Engineer: This site on an integrase from Pseudomonadota poses a mixed chemical problem: its helices set arginines, lysines and acidic residues beside aromatic rings, so an antibody Fv has to accommodate both charged and oily surfaces.

The target is: MIRFGPHIRLTRRETERFKLITDLEPVGIRTLADLDAYIAQCKAHYWGVSRDTQFLHWLIDREYQKCRSAA

The starting Fv is: VH: EVQLVESGGGLVKPGGSLRLSCAASGFTFSSSEMHWVRQTPEKRLEWVATIDWDDDDKYFPDSVKGRFTISRDNAKNSLYLQMNSLRAEDTAVYYCARGPGFDPSSGSWSDEVWGQGTTVTVSS VL: DIVMTQTPLSLSVTPGQPASISCKSSQRVDSSYGNAYLNWYLQKPGQSPQLLIYYVSNRASGVPDRFSGSGSGTDFTLKISRVEAEDVGVYYCMQDYLFRLTFGGGTKVEIK

Folding the sequences together gives this model.
């Protein structure tokens, strides 16, 4: 994740990984709030408490953590 | 069935180097997060390294950062740990582990898996 | 670093009796979006560690329902409703927050 003062940009690799995992492309991500809203959208789309849903949510959180750790 | 087999352990002097290997089978290695975890003679478990699906995202605790390198060869289904500037406190059984398995084509998940370990002894 | 503290250090249990193991973290191990990524492992004598419970309360495949996990925030518990002979070994908790994996010191469970 690249920072520009108060703004952010996902790298091409980060965008592609999120799209691969969620099938929902992150578009218009310009602030941390935009990224947080995208994560919430993904988890709302894949709602539930099943084992597969819990692992998918974990995988989404993993990618978010990687973005935050790079910043 | 999922198998992880570690190799390359042995006796090495302080300041020396050693390379561990982990041969993976029974799952899609190229889509798996992989870890190295060690167990000290006192039976403490210590995380050593994590590598993501490809060779770009690597994570280490401060205790080994700059001395250890993790890598993978997805064509050979193999994980590696390069250990440099070895110290007595690096003496341990080293396990490779696969994180939760994900297959996008099937949407199926599987639990993490641990190997049997390989012993590294750092001693004068 | 997040320090994981397990209590007790050892536990001697009569077969058929319950057992409880505590794992406390020095700080929160949850994400802002969900449950803590806290696991429990069992290492039987002469074996490698094996996943028992993932994400606080979910049993791994093949784990008997006498094992249960609970907790939130910094306090987590593994319970065995009725200890059996095959449950002997060392139990470890582990957390993974922001790629800083840390393990508890272990709890040795023995049959009395």

Analyst: Every structure and effect on binding here is computed, not measured. Numbering runs sequentially along each chain, with antibody residues marked VH or VL. Each candidate is compared with the template, the best design so far.

Engineer: Suppose someone swaps VL Tyr33 to Lys and VL Tyr37 to Arg. Is that a predicted upgrade for binding?

Analyst: No, a large downgrade. In CDR-L1, VL Tyr33 lies against target Asp36, Ile39, Lys43 and Tyr64, and VL Tyr37 against target Trp58 and Asp61. The candidate has no reliable modelled placement. Positive charges might suit those aspartates, but apparently cannot replace both rings.

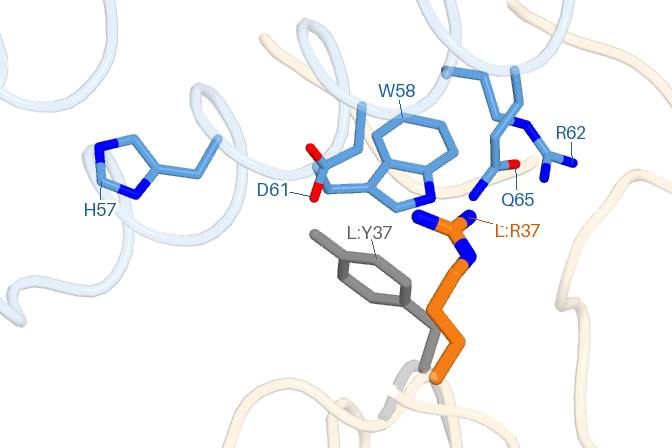
VL Tyr37 to Arg is overlaid on the earlier pose, old side chain gray and new orange, with target Trp58, Asp61 and Gln65 in blue. The close-ups each come from a single predicted structure, whose polar contacts are dashed; the text goes by what most predictions agree on, which may be fewer bonds.

Engineer: What is the predicted effect on binding of VL Ser31 to Asp with VL Tyr33 to Phe?

Analyst: Positive, and this becomes the template. VL Phe33 gives up the hydrogen bond to target Asp36 but still rests on Asp36, Ile39 and Tyr64, suggesting that the hydroxyl is dispensable. VL Asp31 sits near target Asp61, a normally unfavorable pairing, so the contacts do not readily explain the gain.

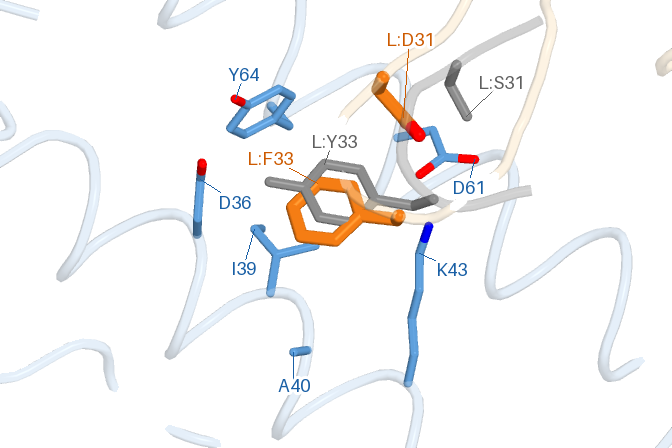
VL Ser31 to Asp and VL Tyr33 to Phe appear with target Asp36, Ile39, Asp61 and Tyr64.

Engineer: Describe the change in predicted affinity from VH Trp109 to Leu with VL Tyr37 to Lys.

Analyst: It falls. VH Leu109, in CDR-H3, still meets target Phe55, and VL Lys37 forms a salt bridge with target Asp61. However, contacts rearrange elsewhere, and VH Asp56 loses its bridge to target Arg13. The new ion pair may not repay the loss of two aromatic side chains.

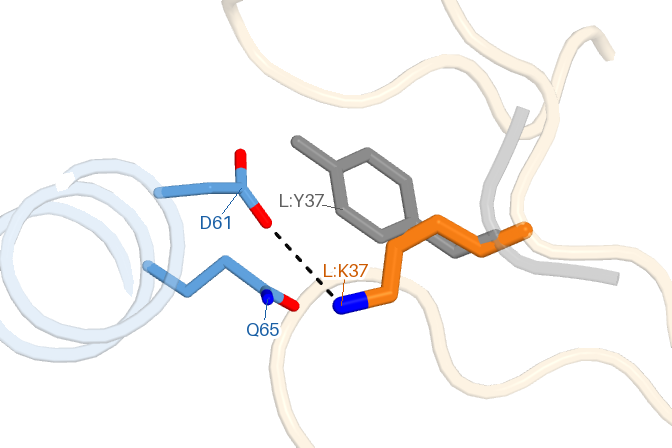
VL Tyr37 to Lys appears with target Asp61 and Gln65.

Engineer: I only have budget for variants expected to improve binding. Does VL Tyr55 to Lys with VL Leu98 to Thr qualify?

Analyst: It doesn't; predicted binding drops sharply. In CDR-L2, VL Tyr55 hydrogen-bonds to target Asp61, whereas lysine finds no lasting partner. In CDR-L3, VL Thr98 touches target Arg68 and Ser69 but lacks leucine's backbone hydrogen bonds to Gln65 and Ser69. The antibody also shifts, and either swap could be responsible.

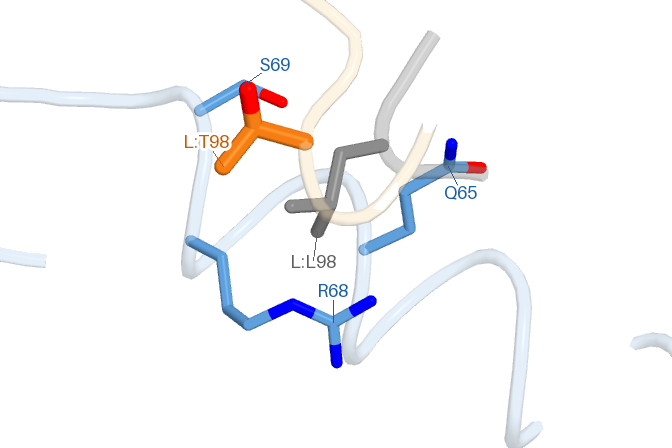
VL Leu98 to Thr appears with target Gln65, Arg68 and Ser69.

Engineer: Claim: VL Ala36 to Ser with VL Val56 to Ala makes a better predicted binder than the template. Agree or disagree?

Analyst: Agree, and both swaps carry forward. Neither position, in CDR-L1 and CDR-L2 respectively, consistently touches the target before or after, and VL Tyr54 loses a hydrogen bond to target Gln54. The benefit may be indirect, through loop shape.

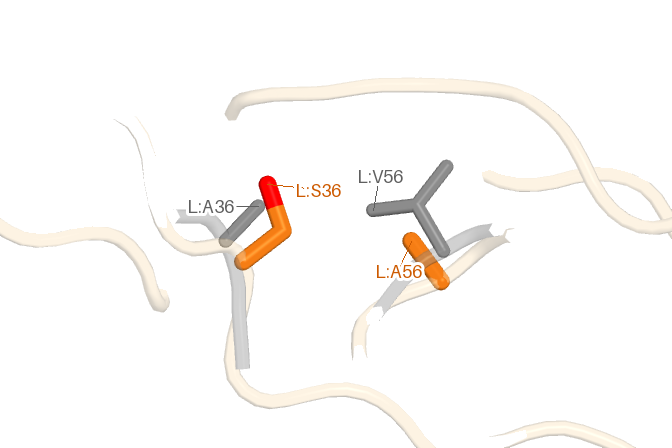
VL Ala36 to Ser and VL Val56 to Ala appear with no target residue close enough to draw.

Engineer: Would swapping VH His35 to Asp and VL Ser32 to Arg be an upgrade?

Analyst: No, a predicted downgrade. VL Arg32 turns a glancing contact with target Asp36 into a salt bridge, while VH position 35, in CDR-H1, loses its faint contact with target Arg62. That looks favorable on balance, so the contacts leave the decline unexplained.

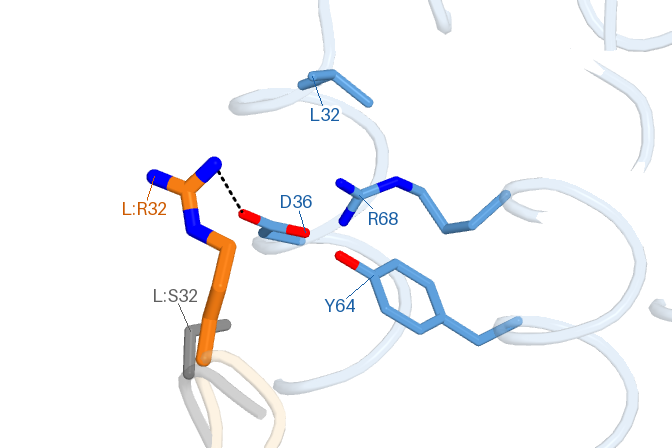
VL Ser32 to Arg appears with target Asp36, Tyr64 and Arg68.

Engineer: How does VH Trp53 to Tyr with VL Tyr97 to His affect modelled binding?

Analyst: Negative. In CDR-H2, VH Trp53 covers target Arg17, Ile21 and Leu59. Tyrosine adds hydrogen bonds to target Arg17 and Glu63 but loses Ile21, while either residue at VL 97 only grazes target Gln65. Nonpolar coverage may be worth more here than hydrogen bonds that compete with water.

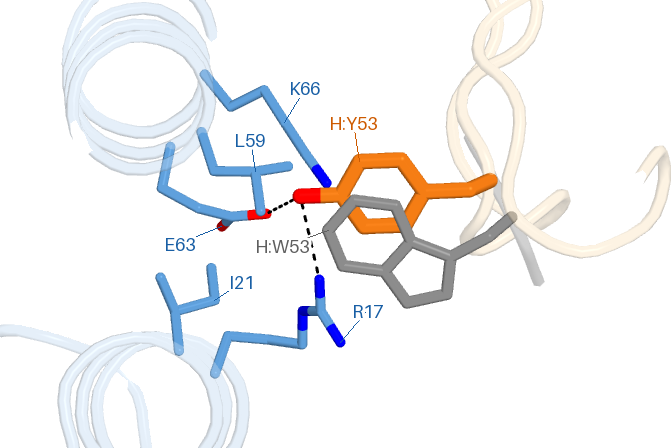
VH Trp53 to Tyr appears with target Arg17, Ile21, Leu59 and Glu63.

Engineer: Describe what VH Tyr59 to Thr with VL Leu98 to Trp does to predicted affinity.

Analyst: It falls steeply, and no dependable pose emerges. In the template, VH Tyr59 of CDR-H2 merely brushes target Lys66 and Ser69, while VL Leu98 fits against target Gln65 and Arg68. Tryptophan may be too bulky there, though the VH swap could also contribute.

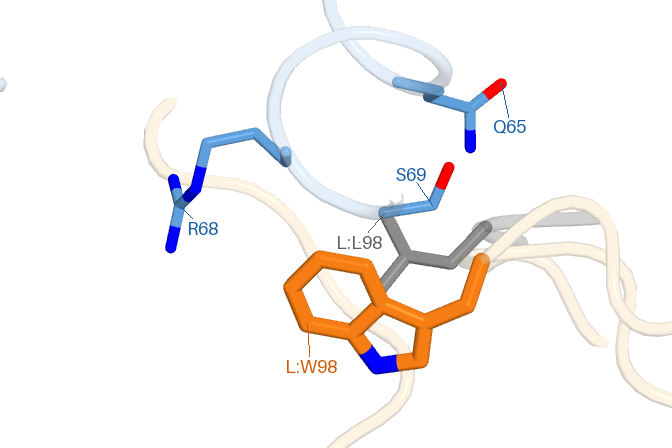
VL Leu98 to Trp appears with target Gln65, Arg68 and Ser69.

Engineer: Does VL Phe33 to Tyr with VL Ala56 to Val qualify for my budget?

Analyst: It doesn't; computed binding goes far down. Both swaps restore starting residues. VL Tyr33 keeps target Ile39 and Tyr64 but trades Asp36 for Asp61, to which it hydrogen-bonds. VL Val56 still makes no stable contact. The hydroxyl may redirect the ring, but the two reversions cannot be separated.

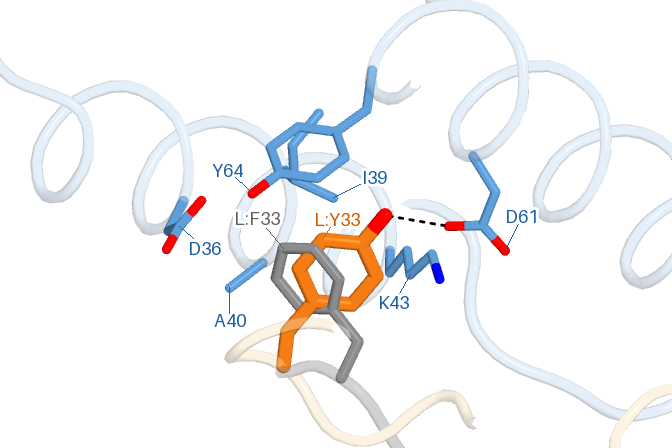
VL Phe33 to Tyr appears with target Asp36, Ile39, Asp61 and Tyr64.

Engineer: Claim: VH Tyr59 to His with VL Leu98 to Ile beats the template. Agree or disagree?

Analyst: Disagree; it is predicted to bind far worse, with no trustworthy placement. VH Tyr59 has little contact to lose, but VL Leu98 makes a backbone hydrogen bond to target Gln65. Isoleucine branches closer to the backbone and might disturb that fit despite its equal size.

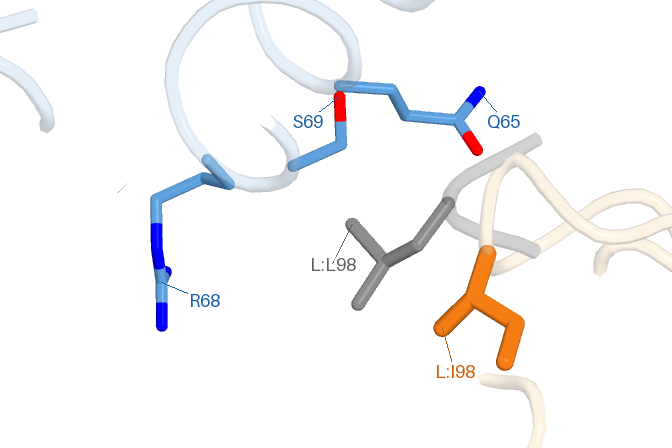
VL Leu98 to Ile is overlaid on the earlier pose beside target Gln65, Arg68 and Ser69.

Engineer: Suppose someone swaps VH Gly99 to Pro and VH Glu112 to Gly. Is that an upgrade?

Analyst: Yes, a predicted upgrade, and the new template. Neither CDR-H3 position holds a target contact before or after, but the pose moves. VH Phe102 gains packing against target Gln54 and Trp58, and VL Tyr37 hydrogen-bonds to target Gln65, while VH Asp52 loses its bridge to target Arg17. Proline restricts a backbone and glycine loosens it, so together they plausibly reshape the loop.

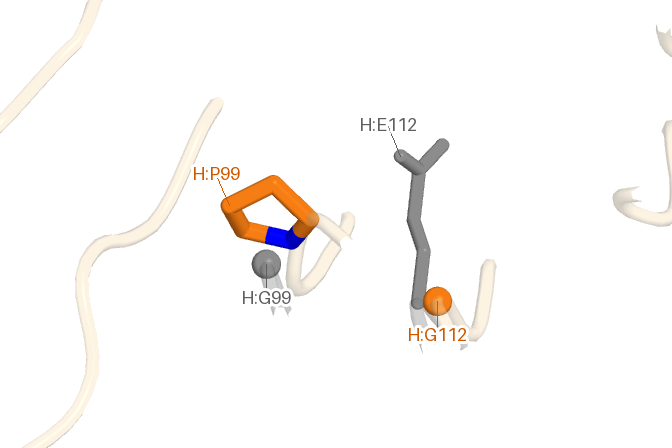
VH Gly99 to Pro and VH Glu112 to Gly appear with the old binder overlaid on the new pose and no target residue close enough to draw.

Engineer: Give me a verdict on the predicted effect of VH Phe102 to Tyr with VH Trp109 to Tyr.

Analyst: Negative, and strongly so. VH Tyr102 keeps target Gln54, Phe55 and Trp58 and adds a hydrogen bond to Gln54, but loses Arg51. VH Tyr109 loses tryptophan's light touch on target Arg51 and Trp58. The added polar contact apparently cannot offset the reduced packing.

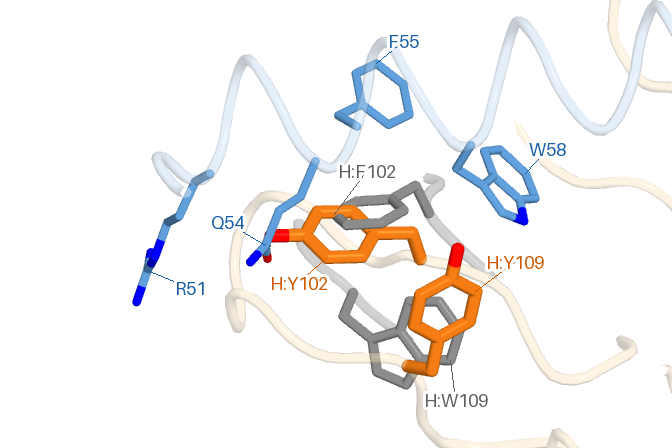
VH Phe102 to Tyr and VH Trp109 to Tyr appear with target Arg51, Gln54, Phe55 and Trp58.

Engineer: How does predicted affinity change with VH Trp109 to Lys and VL Leu98 to Ala?

Analyst: It plunges, and the placement becomes uncertain. Lysine could bring positive charge near target Arg51, while alanine removes most of the side chain that meets target Gln65 and Arg68. Either could be costly.

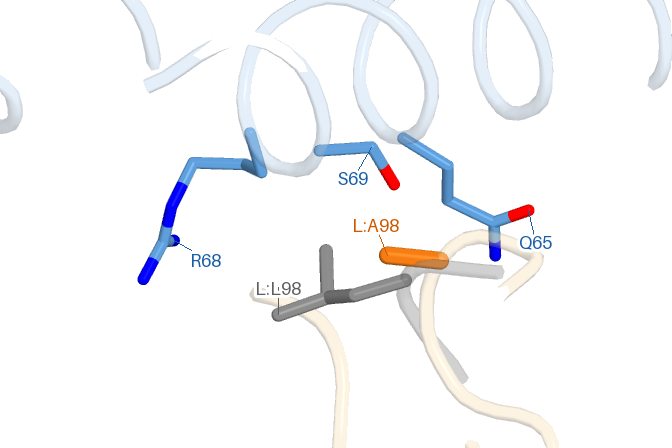
VL Leu98 to Ala appears with target Gln65, Arg68 and Ser69.

Engineer: Does VH Gly101 to Ser with VL Tyr55 to Trp earn a place in the budget?

Analyst: It doesn't; expected binding goes down heavily. Both positions go from skimming target Trp58 to resting against it, and VH Trp109 joins them. The extra contact does not explain the loss, though crowding or strain in CDR-H3 might.

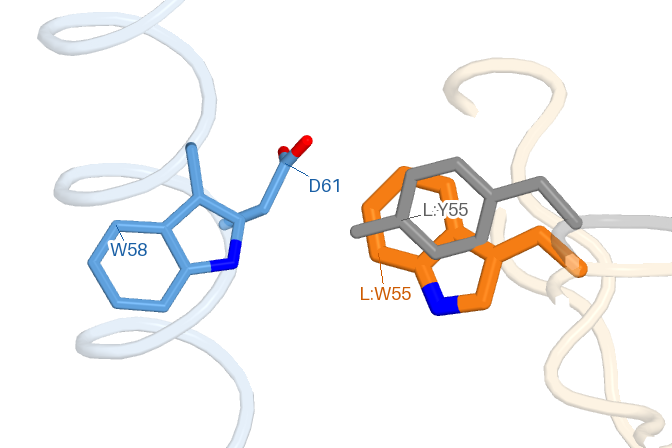
VL Tyr55 to Trp appears with target Trp58 and Asp61.

Engineer: Claim: VL Phe33 to Tyr with VL Phe99 to Gly improves on the template. Agree or disagree?

Analyst: Disagree; modelled binding is much worse, with no settled pose. In CDR-L3, VL Phe99 spans target Arg62, Gln65, Lys66 and Ser69, and glycine has no side chain to cover them. The hydroxyl added at VL 33, by target Ile39 and Tyr64, may share the blame.

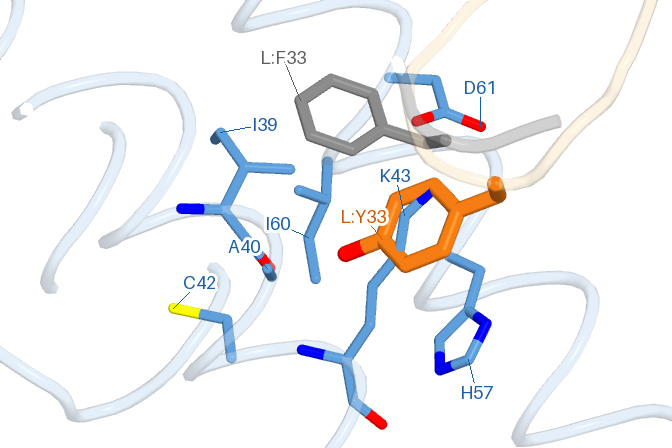
VL Phe33 to Tyr is overlaid on the earlier pose beside target Ile39, Lys43 and Asp61.

Engineer: Suppose VL Phe33 to Tyr comes with VL Leu98 to Arg instead. Is that an upgrade?

Analyst: No, a large predicted downgrade, again without a reliable pose. Arginine replaces a leucine lying against target Arg68, so repulsion is plausible, but the more polar ring at VL 33 prevents a clean attribution.

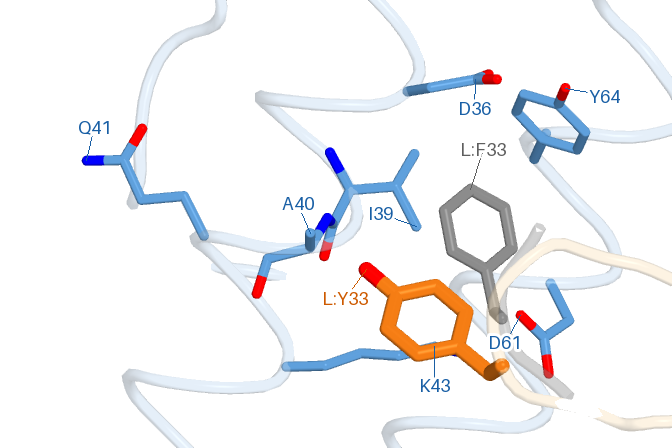
VL Phe33 to Tyr is overlaid on the earlier pose beside target Asp36, Ile39 and Tyr64.

Engineer: What is the computed effect of VH Pro104 to Ala with VL Tyr97 to Arg?

Analyst: Neutral, so the template stays. Either residue at VH 104 only grazes target Phe55. VL Arg97 gives up tyrosine's packing against target Gln65 and approaches the like-charged Arg68. These positions may be tolerant, or the effects may cancel.

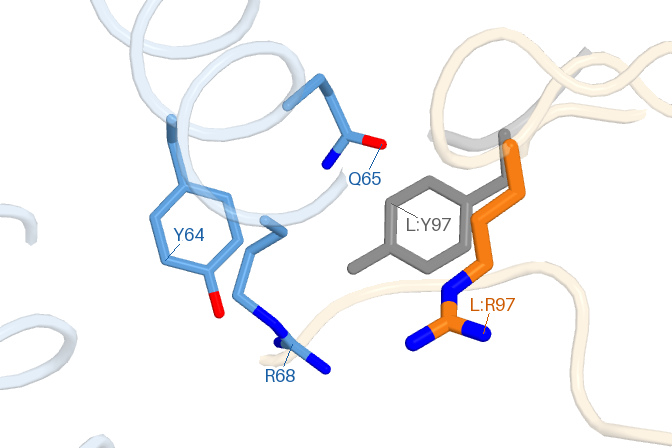
VL Tyr97 to Arg appears with target Tyr64, Gln65 and Arg68.

Engineer: Describe the change in predicted affinity from VH Phe102 to Ile with VL Tyr37 to Pro.

Analyst: It falls a long way, leaving no credible placement. Isoleucine lacks the flat ring that spans target Arg51, Gln54, Phe55 and Trp58. Proline cannot reproduce tyrosine's hydrogen bond to target Gln65 and may distort CDR-L1.

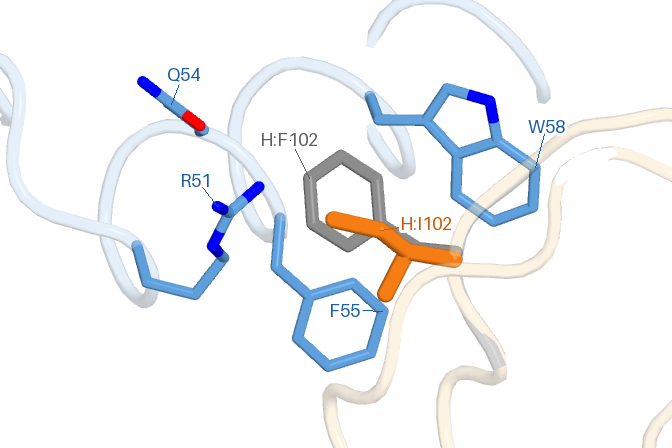
VH Phe102 to Ile is overlaid on the earlier pose beside target Arg51, Gln54, Phe55 and Trp58.

Engineer: Which design comes out best overall?

Analyst: The one carrying VL Ser31 to Asp, Tyr33 to Phe, Ala36 to Ser and Val56 to Ala, plus VH Gly99 to Pro and Glu112 to Gly. It is predicted to bind far better than the start, with a confidently modelled interface.

Its sequence is: VH: EVQLVESGGGLVKPGGSLRLSCAASGFTFSSSEMHWVRQTPEKRLEWVATIDWDDDDKYFPDSVKGRFTISRDNAKNSLYLQMNSLRAEDTAVYYCARPPGFDPSSGSWSDGVWGQGTTVTVSS VL: DIVMTQTPLSLSVTPGQPASISCKSSQRVDDSFGNSYLNWYLQKPGQSPQLLIYYASNRASGVPDRFSGSGSGTDFTLKISRVEAEDVGVYYCMQDYLFRLTFGGGTKVEIK

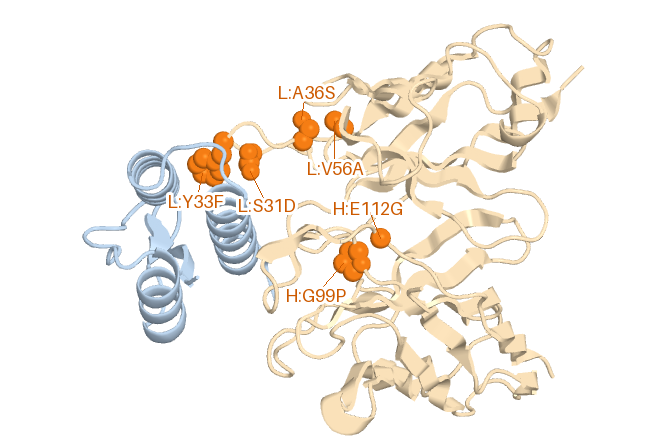
The whole final complex shows the target in pale blue, the binder in pale orange and side chains that differ from the start as orange spheres.

Engineer: What does this target want from a binder?

Analyst: The predictions favor acidic VH residues facing its positive charges: VH Glu33 pairs with target Arg62, VH Asp52 with target Lys66, VH Asp54 with target Arg13, and VH Asp57 with both Arg13 and Lys66. They also favor aromatic packing, with VH Phe102 over target Phe55 and Trp58, VH Trp53 on target Trp58, VL Phe33 against target Ile39 and Tyr64, and VL Phe99 along target Arg62 to Ser69. Around target Gln65, they favor tyrosine at VL 37 and leucine at VL 98.

They disfavor replacing that leucine, adding hydroxyls at VL 33 or VH 102, and giving up the ring at VL 37 for a charge, although every swap comes paired, so single effects remain inferences. Extra hydrogen bonds and salt bridges are no guarantee of better predicted binding, while loop positions that make no direct contact deserve attention.